The target is a DUF6907 domain-containing protein from Streptomyces, and the sequence used here may be just one domain of it.

Target sequence: MTIIDRLPQIASDAPVPYTVTDAGNRAADLPAIQPGYRLVPALIGTRSAHQLAYIECANWCTEDHTEYPYMLDDIAHQGDEAHVSVPSFDNAFGVAHCLNARLYSDPASSDPRMRAAHILADDDTPLQAHLTEEMADQLADDFAAFAAHLRRLARSARLANQTAGGAE

Starting design, a 77-residue minibinder: MAMEIVGESSKGRLQVLRIELEPLADGRLAARVTLNDRSVEAVSDPEGIARAVIPTDGHRLFFPLTDADLDEIERRQ

A model of the two together, with the target as the first chain:
């Protein structure tokens, strides 16, 4: 498919009022891509009116930017999701909560922290947390401490049940 | 030849993408690609399509390319 197939027919009766520049060899004239990025196709626009174009996409991004059209300001990058499920024996699905995390960036954001690669963490609600790498490291330390405490709670529960289990 | 795509982003910004093409005497196409108030002008080679790069607030937008340009993009990936 060529760009001509994606563009409307040229209006034939009026000269274009702009100056044409000599672009030279097209392959040799491709601009340098940002380090850590690759050119990928994307659909720009709405479901009813969109155009294929190419954007710089972070190498860690796993989104297919052609699966659904977005206005350019709405295109964001995200990586594969990691998750932790919180089980519950009294929940019909066996899981009470799920915490998710992935790399994220929103290049069109007015906030430079949102434009930079960072960590997006959320649960099954619309609440989201945006973490710097330093915040994620601190959260990881807190999770390690929390995990150790969970093991102590499990040991305490076993001991309590063993004491009561002489009567179970 | 002119094409226009209009939409409002989730950030509340109106975006208007306009593409205008003019055939040149040598068979090339002259293109003017406009996103809102920012424009670039480019000329396709005789075998292909106008190449345009529009800097925006967050993305550089690369317009479609000849088969040779697409091969080069694949080579760079």
């Amino acid at each position: 498919m060529t760009i001509i197939d994606r563009l409307p027919q040229i209006a034939s009766d009026a000269p274009v009022p702009y100056t044409v520049t000599d672009a030279g060899n097209r392959a040799a004239d491709l601009p340098a891509i940002q380090p850590g990025y690759r050119l990928v196709p994307a659909l720009i626009g709405t479901r009813s009116a969109h155009q294929l174009a190419y954007i710089e996409c972070a190498n860690w991004c796993t989104e297919d930017h052609t699966e659904y059209p977005y206005m350019l300001d709405d295109i964001a990058h995200q990586g594969d999701e990691a998750h932790v499920s919180v089980p519950s024996f009294d929940n019909a699905f066996g899981v009470a909560h799920c915490l998710n995390a992935r790399l994220y960036s929103d290049p069109a954001s007015s906030d430079p922290r949102m434009r930079a690669a960072h960590i997006l963490a959320d649960d099954d609600t619309p609440l989201q947390a945006h973490l710097t790498e330093e915040m994620a490291d601190q959260l990881a330390d807190d999770f390690a401490a929390f995990a150790a405490h969970l093991r102590r709670l499990a040991r305490s529960a076993r001991l309590a049940n063993q004491t009561a289990g002489g009567a179970e | 030849m002119a094409m226009e795509i209009v939409g409002e982003s989730s950030k509340g910004r109106l975006q208007v993408l306009r593409i205008e093409l003019e055939p040149l005497a040598d068979g090339r196409l002259a293109a003017r690609v406009t996103l809102n108030d920012r424009s670039v002008e480019a000329v396709s080679d005789p075998e292909g399509i106008a190449r345009a790069v529009i800097p925006t607030d967050g993305h550089r937008l690369f317009f479609p390319l000849t088969d040779a340009d697409l091969d080069e993009i694949e080579r760079r990936q």

The site spans a target strand carrying Gln51, Tyr54 and Glu56, a helical stretch where Leu72 lies beside the acidic Asp73 and Asp74, and loops around Pro31 and Ala108. All structures and changes in binding described here are computed predictions, not measurements. Each mutant is made from the best design so far, called the parent, and is compared with it.

## Mutant 1: R32K and I73V

If the parent acquires R32K and I73V, which way is binding predicted to move? Probably nowhere, so neither swap is kept. In the binder's third strand, Arg32 only grazes the target's Tyr18, and lysine finds no lasting partner. In its helix, valine at 73 meets the target's Leu39 as isoleucine does. Both swaps preserve the side chain's character, which may be why so little changes.

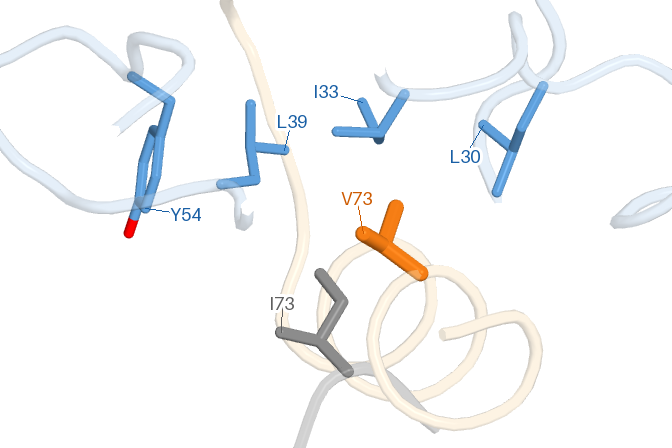
I73V near the target's Leu30, Ile33, Leu39 and Tyr54, with the old side chain gray, the new one orange and target residues blue. The close-ups each come from a single predicted structure, whose polar contacts are dashed; the description keeps to bonds found in a majority of the models.

## Mutant 2: R51A

Does R51A help or hurt? It helps predicted binding greatly, and this mutant becomes the parent. Arg51, in the binder's fifth strand, rests against the target's Leu30, which alanine hardly reaches. The binder resettles, and its Arg13 now also presses against the target's Asp73. A plausible reading is that a long, charged side chain beside this nonpolar loop residue obstructs a better fit.

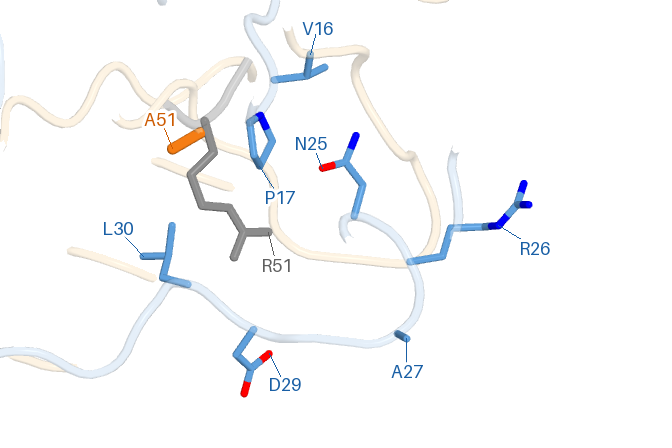
R51A with target residues including Val16, Arg26, Asp29 and Leu30.

## Mutant 3: R28L and I73R

What do R28L and I73R do to predicted affinity? They lower it, and the parent stays. The binder's Ile73 lies among the target's Leu30, Leu39 and Tyr54, whereas arginine holds none of them. The binder's Val53 and Gln77 also lose their grip. Position 28, in the third strand, stays off the target either way. Charge at a hydrophobic patch is the likelier culprit, though the swaps are not tested separately.

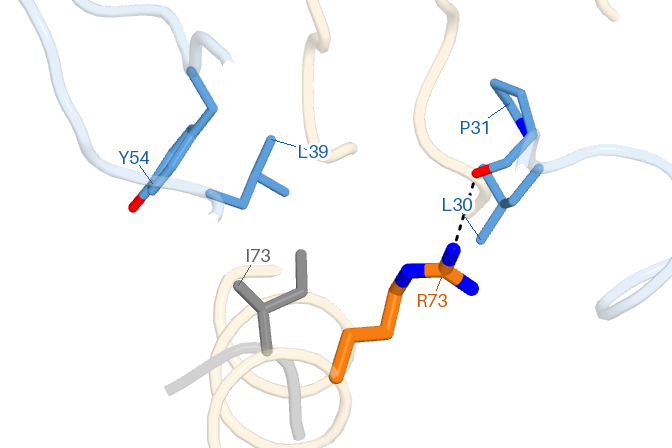
I73R with the target's Leu30, Pro31, Leu39 and Tyr54.

## Mutant 4: L29V and L65I

Suppose the parent takes on L29V and L65I: where does modelled binding go? Most likely down, so both are dropped. Neither leucine, in the binder's third and sixth strands respectively, has a stable hold on the target, and the new Ile65 merely brushes the target's Leu7. The contacts do not explain this loss.

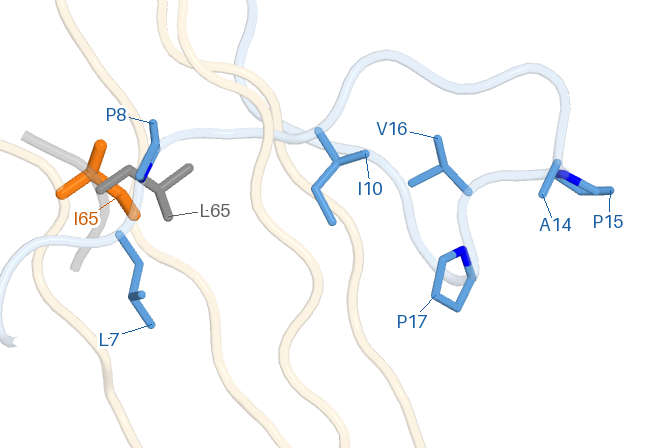
L65I with target residues including Leu7, Pro8, Ile10 and Val16.

## Mutant 5: F62V

Is F62V expected to help or hurt? It hurts, and phenylalanine stays. Phe62, in the binder's sixth strand, forms a backbone hydrogen bond with the target's Tyr54 while lying against Ile33, Leu39, Tyr54 and Glu56. Valine keeps the backbone bond but, of those neighbors, retains only Tyr54. It seems too short to fill the space the ring occupies.

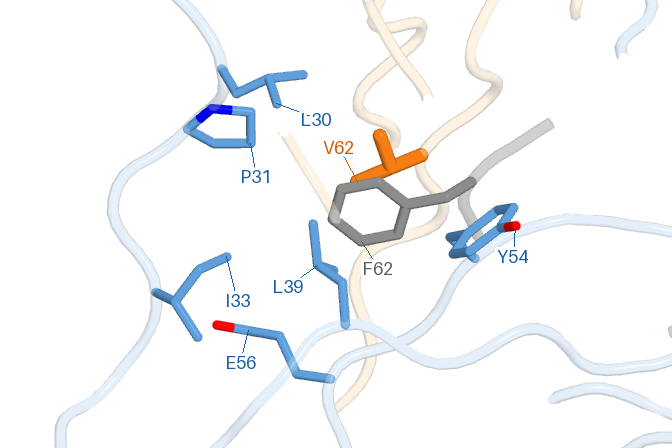
F62V with target residues including Ile33, Leu39, Tyr54 and Glu56.

## Mutant 6: L35R

What does L35R do to computed affinity? It lowers it sharply and is discarded. Leu35, in the binder's third strand, just reaches the target's Leu72. Arginine makes fuller contact there, but the binder's Ser9 leaves the target's Asp73, and its Gln15 loses a hydrogen bond to that aspartate's backbone. The longer side chain may disturb this polar network, even though its charge looks suited to an acidic patch.

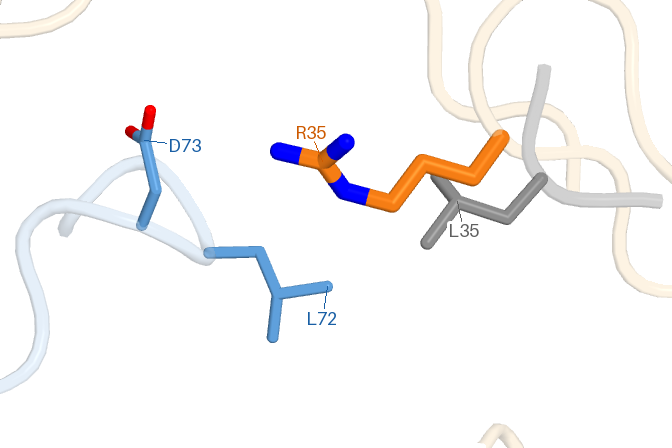
L35R with the target's Leu72 and Asp73.

## Mutant 7: V53A

Were the parent to gain V53A, which direction would predicted binding take? Downward, most likely, so valine stays. Position 53, in the binder's fifth strand, touches the target's Pro31 with either side chain, and the shifted pose even adds a hydrogen bond from the binder's Arg76 to the target's Leu30 backbone. The contacts give no clear cause, though alanine may cover less of the proline ring.

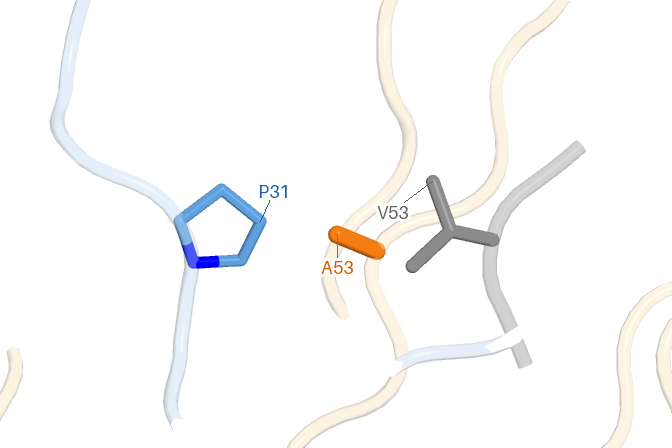
V53A with the target's Pro31.

## Mutant 8: E74N

Does E74N help or hurt? It is predicted to hurt and is not kept. Glu74, in the binder's helix, skims the target's Tyr54, while asparagine meets Arg38 and Leu39 and hydrogen bonds to the Leu39 backbone. However, the binder's Gln77 loses its own bond to that backbone, and its Ile73 exchanges the target's Tyr54 for Ile33. The new contacts apparently fail to repay the wider rearrangement.

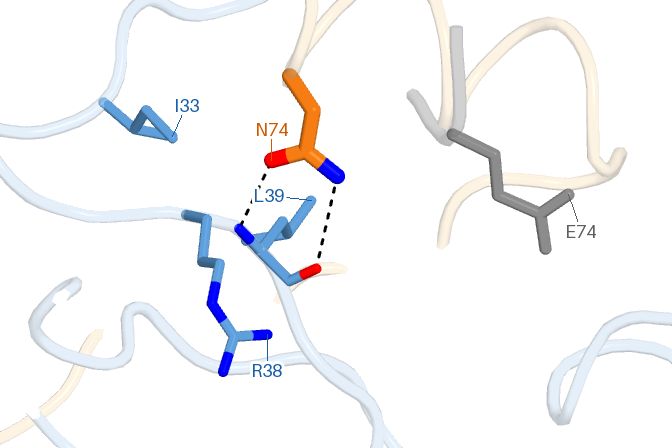
E74N with the target's Ile33, Arg38 and Leu39, the old binder overlaid on the new pose.

## Mutant 9: D57L and R60L

What do D57L and R60L do to expected affinity? They cut it severely, and the parent stands. The binder's Asp57, in a loop, has only a glancing contact with the target's Ala108. Its Arg60, in the sixth strand, forms a salt bridge with the target's Glu56 and a hydrogen bond to the Ala32 backbone. A leucine side chain can do neither, which makes R60L the natural suspect. Still, the swaps come together, and the mutant cannot be placed reliably on the target.

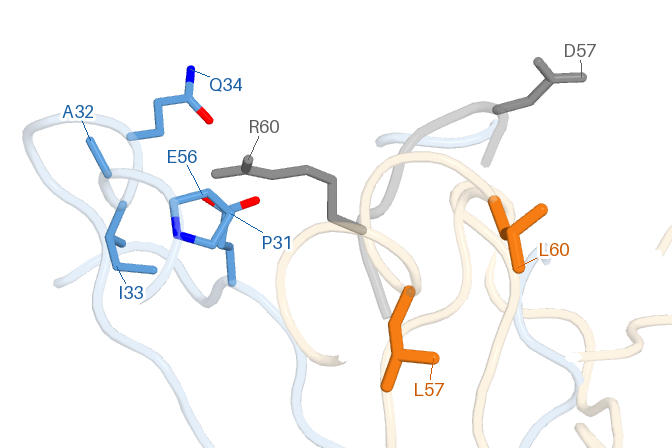
R60L and D57L overlaid on the parent's pose, with target residues including Ala32, Gln34 and Glu56.

## Mutant 10: A50V

If the parent picks up A50V, where is binding expected to move? Far downward, so alanine stays. Ala50, in the binder's fifth strand, has no regular target partner. Valine meets the target's Arg26, which also gains a salt bridge with the binder's Asp45. Meanwhile the binder's Pro64 and Ile73 leave the target's Tyr54, and its Gln77 loses a hydrogen bond. The added bulk may tip the binder into a poorer pose.

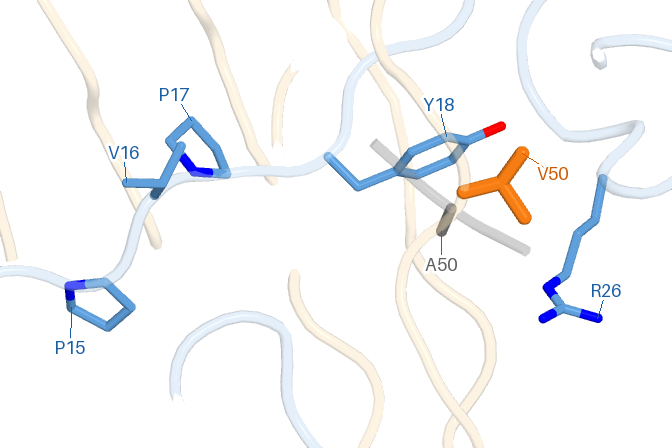
A50V with target residues including Val16, Tyr18 and Arg26.

## Mutant 11: F62M and L65M

Do F62M and L65M help or hurt? They hurt modelled binding, and neither is kept. In the binder's sixth strand, Met62 preserves the backbone bond to the target's Tyr54 and touches Pro31, Leu39 and Tyr54, but gives up Ile33 and Glu56. Met65 adds only faint contact near the target's N-terminus. A flexible chain may be a poor substitute for the flat ring at 62, although L65M could share the blame.

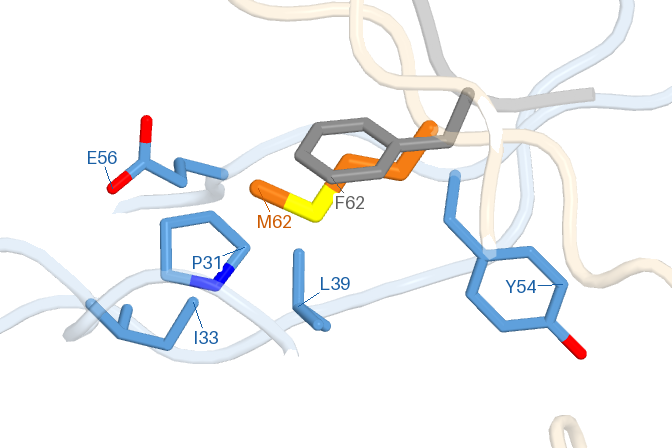
F62M with the target's Pro31, Ile33, Leu39, Tyr54 and Glu56.

## Mutant 12: A31E

How does A31E affect predicted affinity? It lowers it greatly and is dropped. Position 31, in the binder's third strand, makes no lasting target contact before or after. Yet the pose changes, and the binder's Val53, Thr56 and Pro64 part from the target's Pro31, Leu72 and Tyr54. The effect looks indirect, perhaps because the binder's own fold accommodates a larger, charged residue badly.

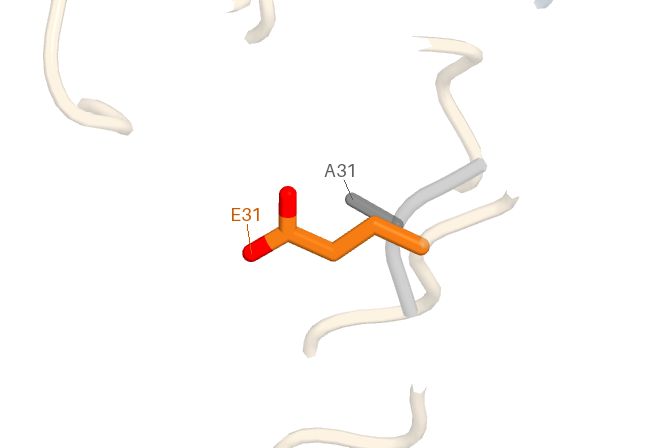
A31E with the old binder overlaid on the new pose and no target residue near enough to draw.

## Mutant 13: S9N and R76W

Give the parent S9N and R76W, and which way does computed binding go? Steeply down, so the parent remains. In the binder's first strand, Asn9 keeps serine's contact with the target's Asp73 and adds a hydrogen bond. In the helix, Trp76 leans on the target's Leu30 and Leu39, where arginine only grazes Asp29 and Leu30. But the binder's Lys11 loses its salt bridge to the target's Asp106, its bond to the Asp73 backbone and its contact with Ala108. That loss may outweigh the gains, though it cannot be assigned to either swap.

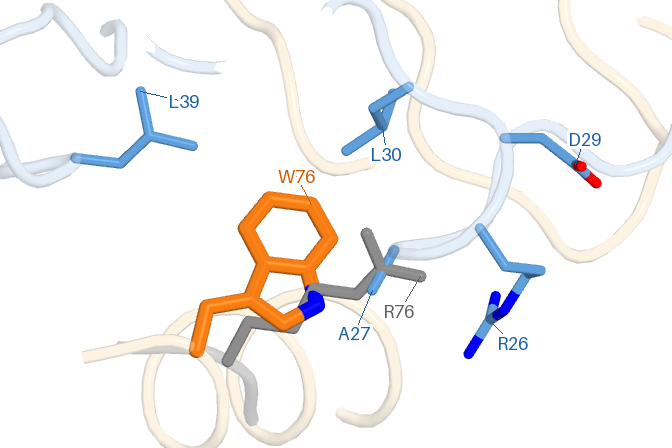
R76W with target residues including Asp29, Leu30 and Leu39.

## Mutant 14: A52V and P64A

Do A52V and P64A help or hurt? They are predicted to help, and this mutant becomes the parent. In the binder's fifth strand, Val52 reaches the target's Tyr18, where alanine has no partner. In the sixth, Ala64 gives up proline's contact with the target's Tyr54. As the pose shifts, the binder's Leu70 and Ile73 also leave Tyr54, while its Phe63 and Asp69 engage the target's Gln51, the latter by a hydrogen bond. The benefit could come from valine's hydrophobic contact, a backbone freed of proline, or both.

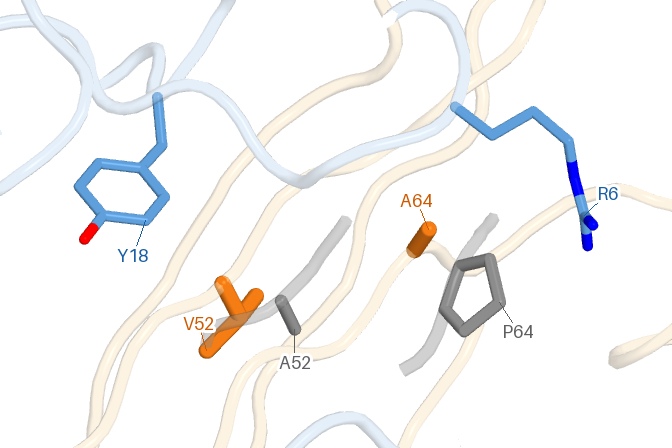
P64A and A52V with the target's Arg6 and Tyr18, the old binder overlaid on the new pose.

## Mutant 15: G58A

What does G58A do to modelled affinity? Nothing meaningful, so glycine stays. This binder loop position lightly touches the target's Pro107 and Ala108, and alanine's methyl group firms up both contacts. There appears to be room for a small side chain but little reward for it.

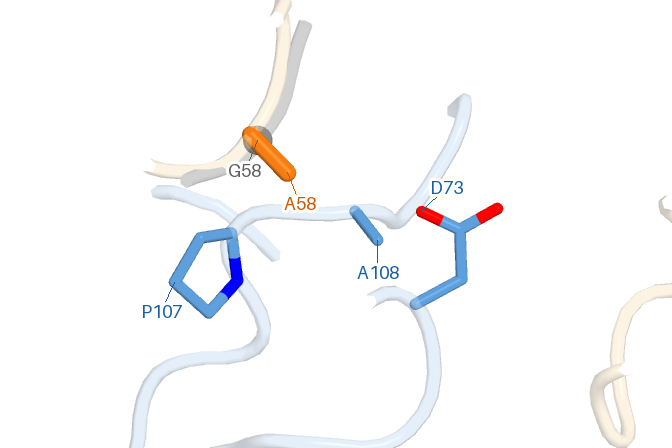
G58A with the target's Asp73, Pro107 and Ala108.

## Mutant 16: V52M

If the parent acquires V52M, which way is binding predicted to move? Most likely downward, and valine is retained. Methionine at this fifth-strand position loses the target's Tyr18 and only brushes Leu30. The compact, branched valine seems to fit against the tyrosine in a way that a longer hydrophobic chain does not.

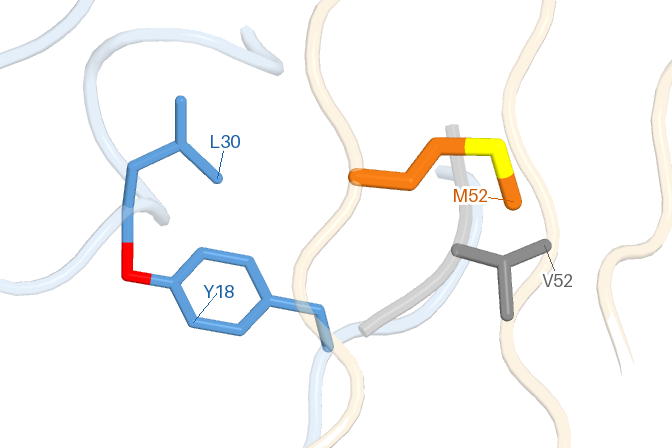
V52M with the target's Tyr18 and Leu30.

## Mutant 17: R13E and V40A

Are R13E and V40A expected to help or hurt? They hurt, and both are dropped. Arg13, in the binder's second strand, forms a salt bridge with the target's Asp73 and a hydrogen bond to the Ala108 backbone. Glutamate loses both and puts one negative charge near another. Position 40, in the fourth strand, stays clear of the target. Charge reversal is the more probable cause, but V40A may contribute.

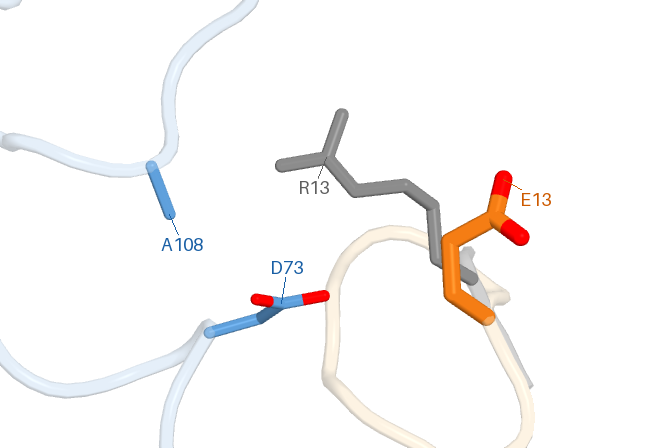
R13E with the target's Asp73 and Ala108.

## Mutant 18: Q15V

What does Q15V do to predicted affinity? It lowers it drastically, so glutamine stays. Gln15, in the binder's second strand, hydrogen bonds to the backbones of the target's Leu72 and Asp73 and to the Asp73 side chain. Valine sits against Met71 and Asp73 but cannot supply those bonds, which probably explains the loss. The binder's Phe63 and Asp69 also let go of the target's Gln51.

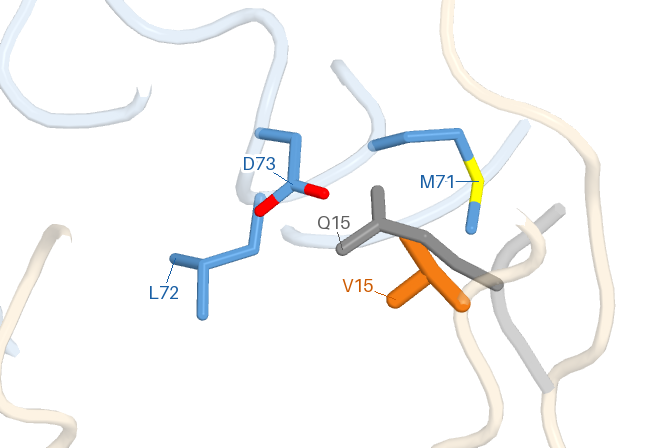
Q15V with the target's Met71, Leu72 and Asp73.

## What the predictions favor

The best design is mutant 14, which carries R51A, A52V and P64A. It is predicted to bind far better than the starting design, and its interface is modelled with confidence.

Final design: MAMEIVGESSKGRLQVLRIELEPLADGRLAARVTLNDRSVEAVSDPEGIAAVVIPTDGHRLFFALTDADLDEIERRQ

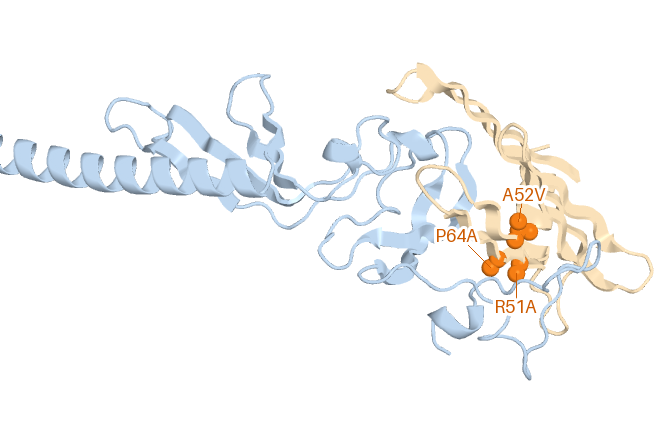
The whole final complex, with the target pale blue, the binder pale orange and the side chains from R51A, A52V and P64A as orange spheres.

Around the target's Asp73, Asp74 and Asp106, the predictions favor positive charges and hydrogen bonding groups, supplied by the binder's Lys11, Arg13 and Gln15. The evidence is most direct for Gln15, which is swapped alone. The target's neighboring Leu72 is covered by the binder's Thr56, His59 and Leu61, none of which is varied.

Along the target's Tyr54 strand, they favor backbone pairing with an aromatic ring at binder position 62, and probably arginine at 60 to meet the target's Glu56. The binder's fifth strand does best with compact nonpolar residues: alanine at 50 and 51, and valine at 52 and 53 against the target's Tyr18 and Pro31.

The predictions argue against glutamate at binder position 31, arginine at 35, asparagine at 74, extra bulk at 50 and, less certainly, acid at 13 or arginine at 73. They also discourage judging a swap by its local contacts, since several mutants gain contact at the swapped position while the pose shifts and interactions elsewhere are lost.